# A nanobody against a bacterial plasmid stabilization protein

The starting design was a 118-residue nanobody that used all three CDR loops and part of its framework to meet a plasmid stabilization system protein, or possibly one domain of it, from candidate-phyla bacteria. All structures and outcomes here were computed, not measured.

Target sequence: MRESKSVEYSNQFTKQLKKASIKIKKAFLRRRQLFIQNPQHPLLKNHSLVGELAGLSSFNVTGDWRAVFKEEINKITFVALGTHSQLYR

Starting nanobody: QVQLQESGGGLVQAGGSLRLSCAASAAIFRRFFMGWYRQAPGKERAAAAAALGGTQVFAADSVKGRFTISRDNAKNTVYLQMNSLKPEDTAVYYCAAGSLERGSREYWGQGTQVTVSS

Numbering runs sequentially along each chain, not by an antibody scheme, and every mutation is in the binder.

In CDR1, Phe33 lay against target Leu49, Leu53 and Leu56. CDR2 set Leu52 on target Leu87 and Tyr88, and Phe58 on target Ala54 and Lys70. In CDR3, Leu100 anchored its backbone to target His47 and Tyr88, while Glu106 rested on target Val50 and hydrogen-bonded to the backbone of target Gly51.

## CDR3 and the target's Val50 to Leu53 stretch

From what the model says, p.Glu106Arg likely enhanced binding. The glutamate's contacts with target Val50 and Gly51 gave way to a salt bridge between arginine and target Glu52, so reversing the charge plausibly suited this acidic neighbour. The pose also shifted, moving binder Phe33 off target Leu49 and Leu56 and onto Glu52 and Tyr88. This variant became the best design so far.

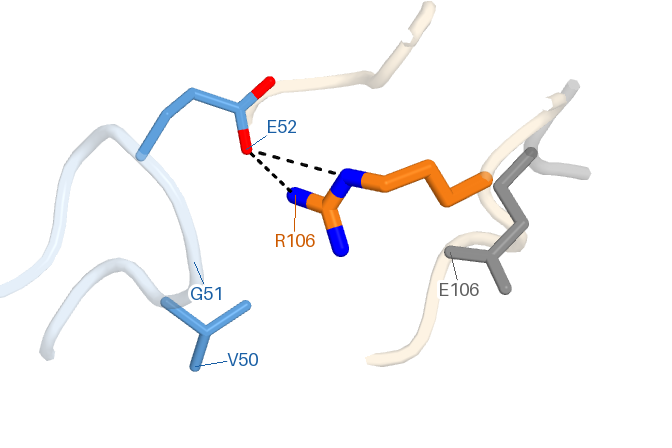
Close-up of p.Glu106Arg by target Val50, Gly51 and Glu52, with the old binder laid onto the new pose, the old side chain gray, the new one orange and target residues blue. Here and below, any dashes link polar atoms that lie close in one sampled model; the description keeps to bonds found in a majority of the models.

With p.Phe33Ile and p.Arg106Phe installed, the nanobody was predicted to be an inferior binder. No reliable pose emerged. The pair removed both the ring lying on target Glu52, Leu53 and Tyr88 and the charge paired with Glu52, and either loss could have been responsible.

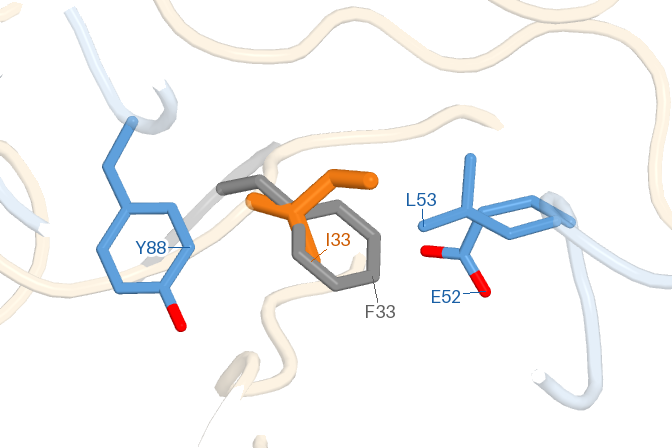
The p.Phe33Ile mutation laid onto the earlier pose, with target Glu52, Leu53 and Tyr88.

## CDR2 and its neighbouring loops

The predicted affinity of the variant carrying p.Ala50Val and p.Leu52Ile increased greatly. Binder position 50 left target Glu52 for target Val50 and Leu56. Ile52 kept the backbone hydrogen bond to target Gln12 and the contact with Val68 that leucine had made in the shifted pose, but traded Leu53 for Leu87. Binder Phe33 settled on target Leu49 and Val50. The two branched side chains probably fitted this hydrophobic surface better, though their contributions could not be separated. Both were carried forward with Arg106, which now lay on target Val50.

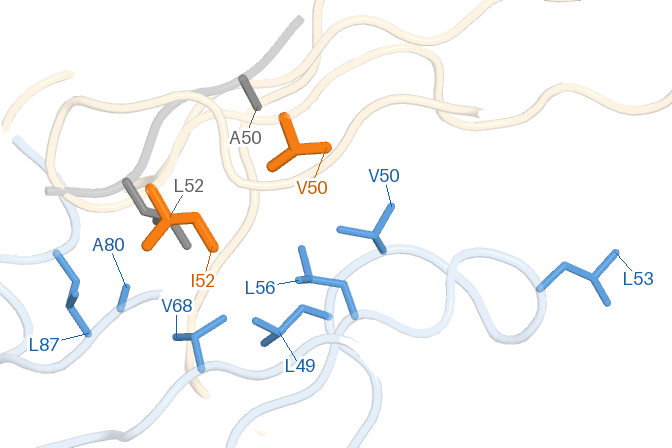
Close-up of p.Leu52Ile and p.Ala50Val among target Val50, Leu53, Leu56, Val68 and Leu87.

The thing to know about p.Phe32Trp with p.Glu101Tyr is that the pair greatly weakened the modelled interaction. The complex could not be placed with confidence. Binder Phe32 had only grazed target Tyr88, whereas Glu101 had formed a salt bridge with target Arg66 and a hydrogen bond with His84. Losing that charge pair was an obvious suspect, but the tryptophan may also have been costly.

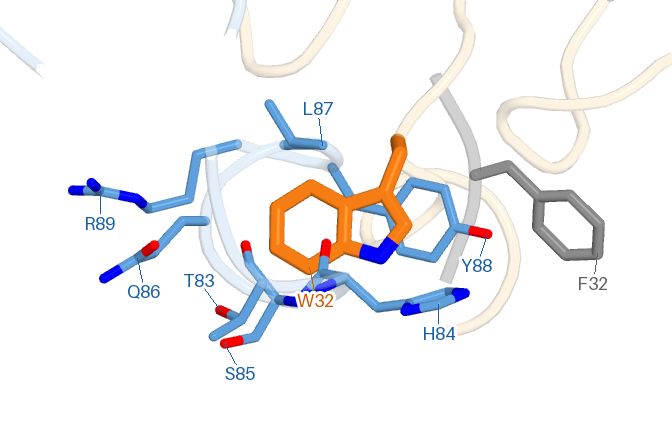
The p.Phe32Trp mutation laid onto the earlier pose, beside the target stretch from Thr83 to Arg89.

The predicted consequence of p.Ile52Phe with p.Arg106Leu was much weaker binding. Phe52 retained target Val68 and Leu87 and reached Leu49 and Ala80, but its backbone lost the hydrogen bond to Gln12. Leu106 lay on target Val50 as arginine had. Binder Val50 and Val57 lost their contacts with target Val50 and Leu56 respectively, suggesting that the new side chains had unseated CDR2.

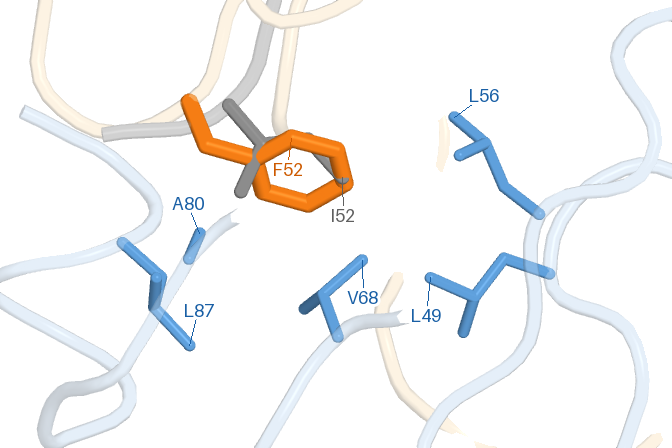
Close-up of p.Ile52Phe with target Leu49, Leu56, Val68, Ala80 and Leu87.

By the model's account, p.Phe33Tyr likely diminished binding. Tyrosine stayed on target Leu49 and Tyr88 and added a hydrogen bond to the Leu49 backbone, but it no longer touched target Val50, and binder Val50 came off target Leu56. The new bond apparently did not repay the cost of fitting a hydroxyl into this nonpolar patch.

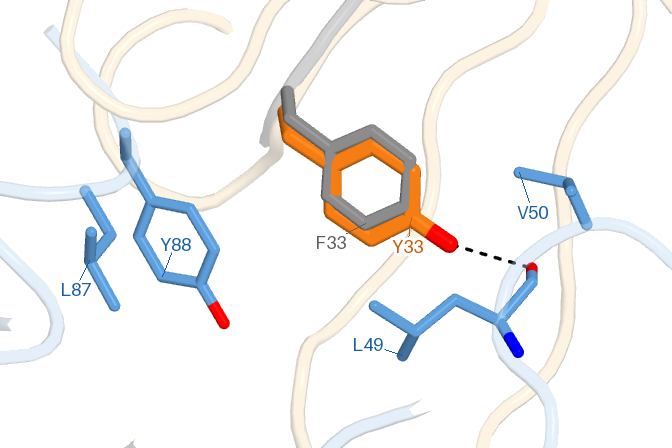
Close-up of p.Phe33Tyr with target Leu49, Val50, Leu87 and Tyr88.

With p.Ile52Asp in place, the design was expected to be a far poorer binder. It yielded no dependable pose. Isoleucine had sat against target Val68 and Leu87, where a carboxylate would probably shed water without finding a compensating charge.

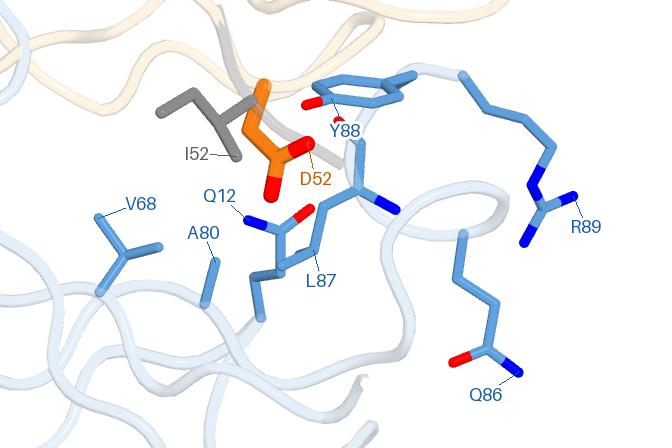
The p.Ile52Asp mutation laid onto the earlier pose, with target Gln12, Val68, Ala80 and Leu87.

## Around the rim of the hydrophobic patch

Computed affinity fell sharply for the variant combining p.Phe32Leu and p.Ser99Arg. Its placement on the target was uncertain. Both original residues had only brushed target Tyr88, with Ser99 also skimming Leu49, so lost contacts did little to explain the result.

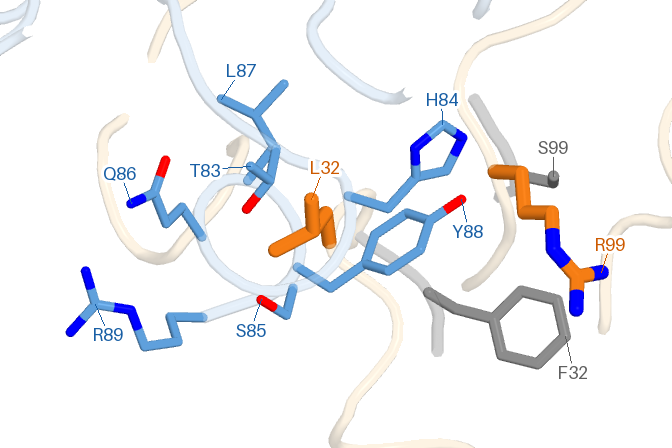
The p.Ser99Arg and p.Phe32Leu mutations laid onto the earlier pose, near target Thr83 to Arg89.

Together, p.Arg31Met and p.Phe58Glu greatly weakened the predicted interaction. No convincing complex formed. Binder Arg31 had been marginal to target Tyr88, but Phe58 had covered target Ala54 and Lys70. Glutamate might in principle pair with that lysine, yet it would give up the ring's broad nonpolar surface. Neither mutation was tested alone.

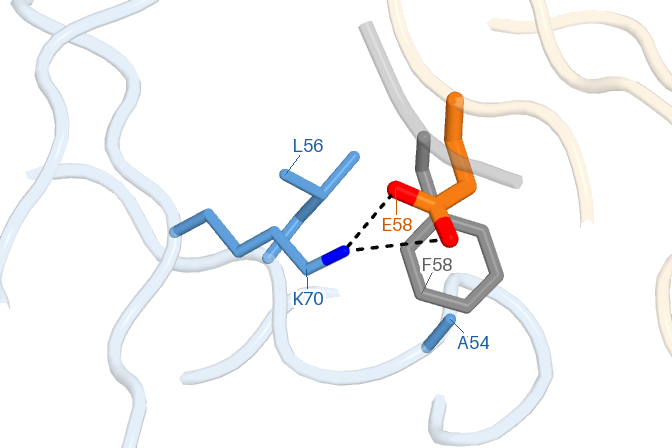
Close-up of p.Phe58Glu with target Ala54, Leu56 and Lys70.

The computed consequence of p.Gly53Arg was greatly weakened binding. Arginine preserved glycine's backbone-to-backbone hydrogen bond with target Leu87, added contacts with Gln16, Gln86 and Leu87, and bonded to the Leu81 backbone. Elsewhere, however, binder Val50 and Val57 lost hydrophobic contacts and Glu101 lost its salt bridge to target Arg66. Making room for a side chain here seemed to disturb the wider interface.

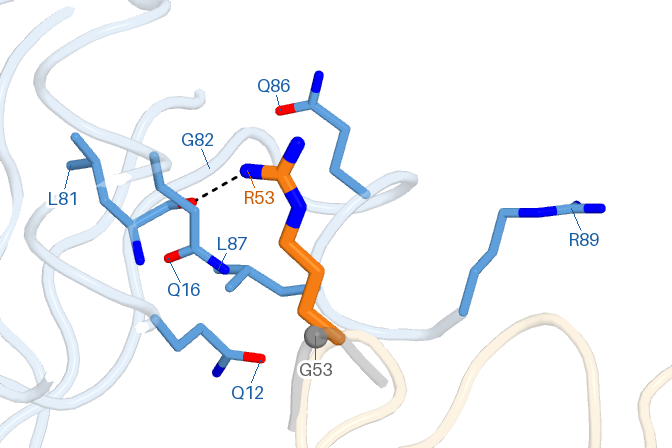
Close-up of p.Gly53Arg with target Gln16, Leu81, Gln86 and Leu87.

According to the model, p.Glu101Leu with p.Arg102Trp likely diminished binding severely. The pose was left unresolved. Binder Glu101 had engaged target Arg66 and His84, while Arg102 had lain along target Lys45 and His47 and hydrogen-bonded to Asn46 and His47. Two hydrophobic replacements were probably a poor match for this polar edge.

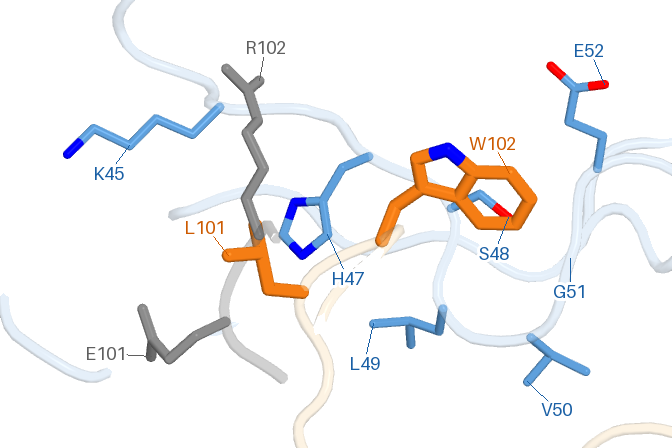
The p.Glu101Leu and p.Arg102Trp mutations laid onto the earlier pose, near target Lys45 and His47 to Glu52.

## CDR1 and CDR2 beside target Leu87 and Tyr88

With p.Phe33Gly installed, the nanobody was predicted to be a much inferior binder. It had no well-defined pose. Removing the ring that spanned target Leu49, Val50 and Tyr88 presumably left a gap in the hydrophobic centre, and glycine may also have loosened the binder's backbone.

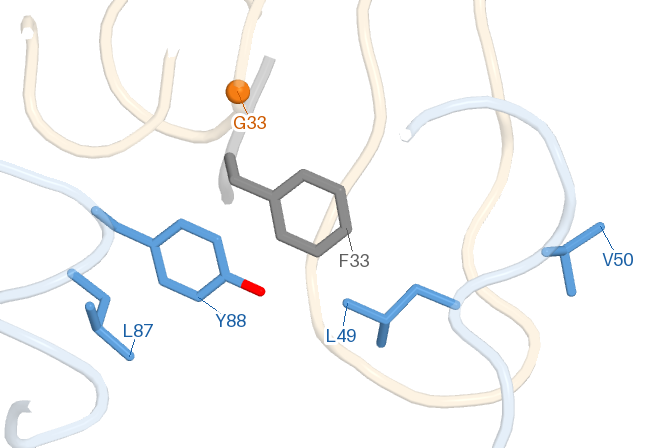
Close-up of p.Phe33Gly with target Leu49, Val50, Leu87 and Tyr88.

The p.Phe32Leu variant's predicted affinity decreased steeply. Again there was no trustworthy pose, so this mutation was damaging even without p.Ser99Arg. The faint contact between binder Phe32 and target Tyr88 did not explain why.

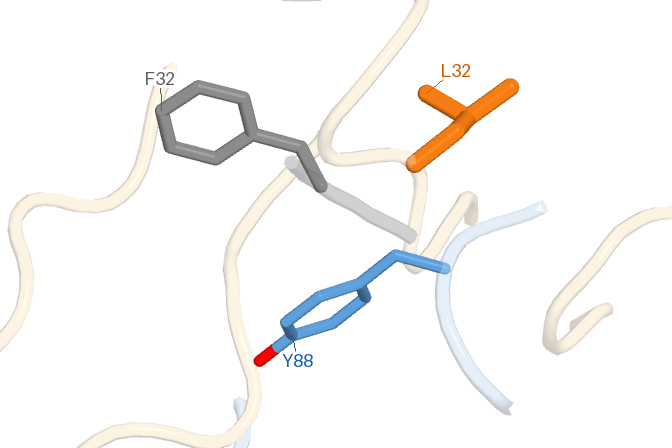
Close-up of p.Phe32Leu with target Tyr88.

The thing to know about p.Arg30Lys is that it left the modelled interaction essentially alone. Both side chains were positively charged and only fringed target Tyr88, so little changed at the interface. The best design so far kept its arginine.

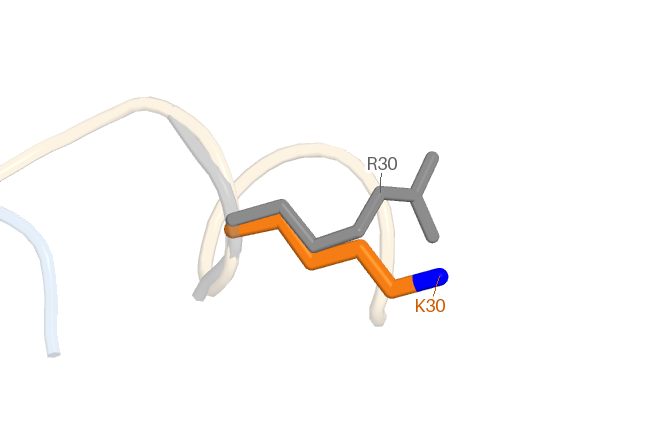
Close-up of p.Arg30Lys, with no target residue near enough to be drawn.

The expected consequence of p.Arg31Ser with p.Ile52Phe was much weaker binding. Serine remained as peripheral to target Tyr88 as arginine had been. Phe52 touched target Leu49, Val68 and Leu87 but again lost the backbone bond to Gln12, while binder Thr55 lost its own hydrogen bond to Gln12 and Val57 left target Leu56. The recurring pattern suggested that the ring was too bulky, although it was never tested on its own.

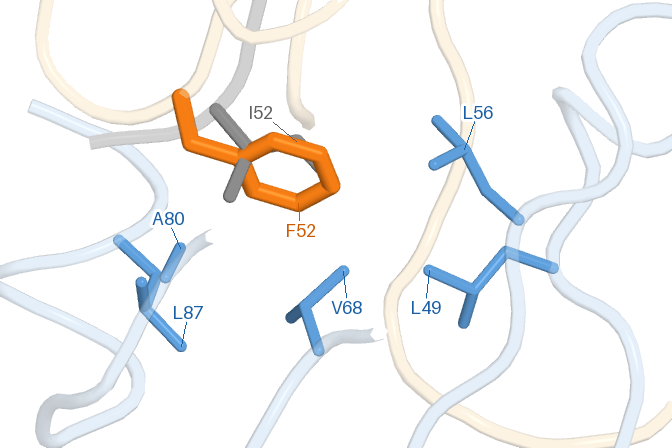
Close-up of p.Ile52Phe with target Leu49, Leu56, Val68 and Leu87.

From what the model says, p.Gly53Glu likely reduced binding drastically. No credible pose was found. Since large side chains of both charges had now fared badly, the likelier problem was lack of room where the binder's backbone met that of target Leu87.

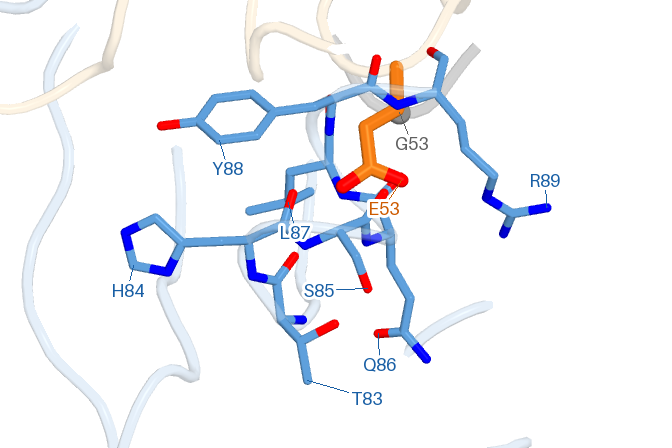
The p.Gly53Glu mutation laid onto the earlier pose, beside target Thr83 to Arg89.

With p.Phe32Ser installed, the nanobody was predicted to be a superior binder. Serine, like phenylalanine, scarcely reached target Tyr88. Binder Asn73 gained a contact with target Arg89, and binder Phe33 lost the one with target Val50. An indirect adjustment of CDR1 was possible, but the contacts did not reveal why serine helped where leucine had hurt. This variant became the best design so far.

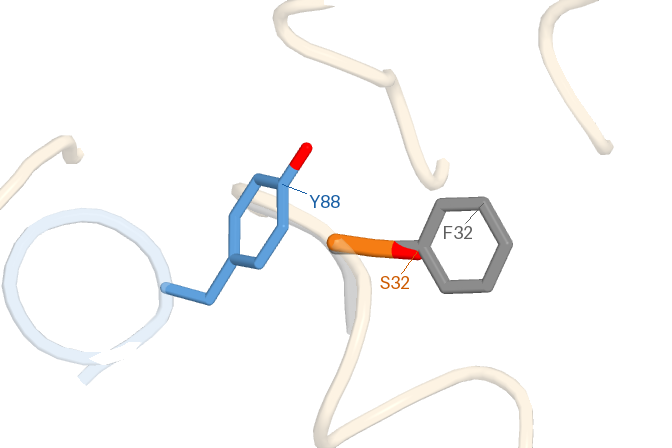
Close-up of p.Phe32Ser with target Tyr88.

Predicted affinity dropped a long way for the variant with p.Phe33Gln and p.Val50Met. It could not be positioned reliably. Glutamine put a polar amide in place of the ring on target Leu49 and Tyr88, and methionine lengthened a compact side chain facing target Val50. Either could have spoiled the fit.

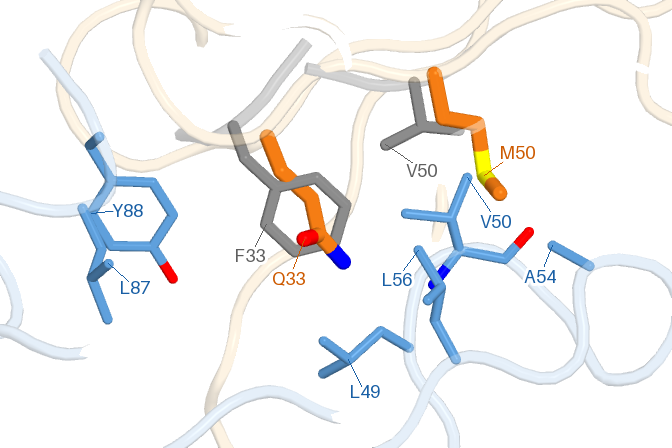
Close-up of p.Phe33Gln and p.Val50Met with target Leu49, Val50, Leu56 and Tyr88.

## The whole interface

The best design overall carried p.Phe32Ser, p.Ala50Val, p.Leu52Ile and p.Glu106Arg. It was predicted to bind far better than the starting design, with a confidently modelled interface.

Final nanobody: QVQLQESGGGLVQAGGSLRLSCAASAAIFRRSFMGWYRQAPGKERAAAAVAIGGTQVFAADSVKGRFTISRDNAKNTVYLQMNSLKPEDTAVYYCAAGSLERGSRRYWGQGTQVTVSS

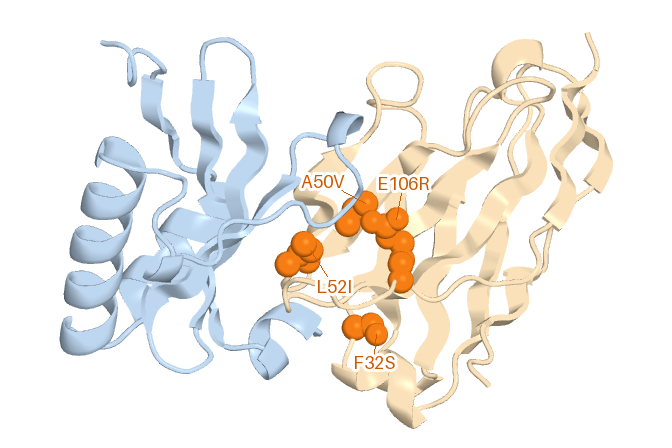
The whole final complex, with the target pale blue, the binder pale orange and the side chains that differ from the start as orange spheres.

The predictions favor closely fitted nonpolar side chains at the centre: binder Phe33 on target Leu49 and Tyr88, binder Val50 on target Val50, and binder Ile52 on target Val68 and Leu87. Binder Leu100, never varied, covered target Leu49, Leu87 and Tyr88 as well, and Phe58 capped target Ala54 and Lys70. Position 53 was best left as glycine, with its backbone paired to target Leu87.

At the edges, they favor keeping binder Glu101 against target Arg66 and His84, and Arg102 along target Lys45 and His47, though both were changed only in pairs. Arginine was preferred to glutamate at binder position 106, where it ended up on target Val50 and bonded to the Leu49 backbone instead of retaining its early salt bridge. Serine was preferred at position 32, for reasons the contacts left open.

They argue against replacing the binder's Phe33, putting a charge or probably a ring at position 52, adding a large side chain at 53, or using leucine at 32. Extra contacts at a mutated residue did not improve predicted binding when hydrophobic packing elsewhere was lost.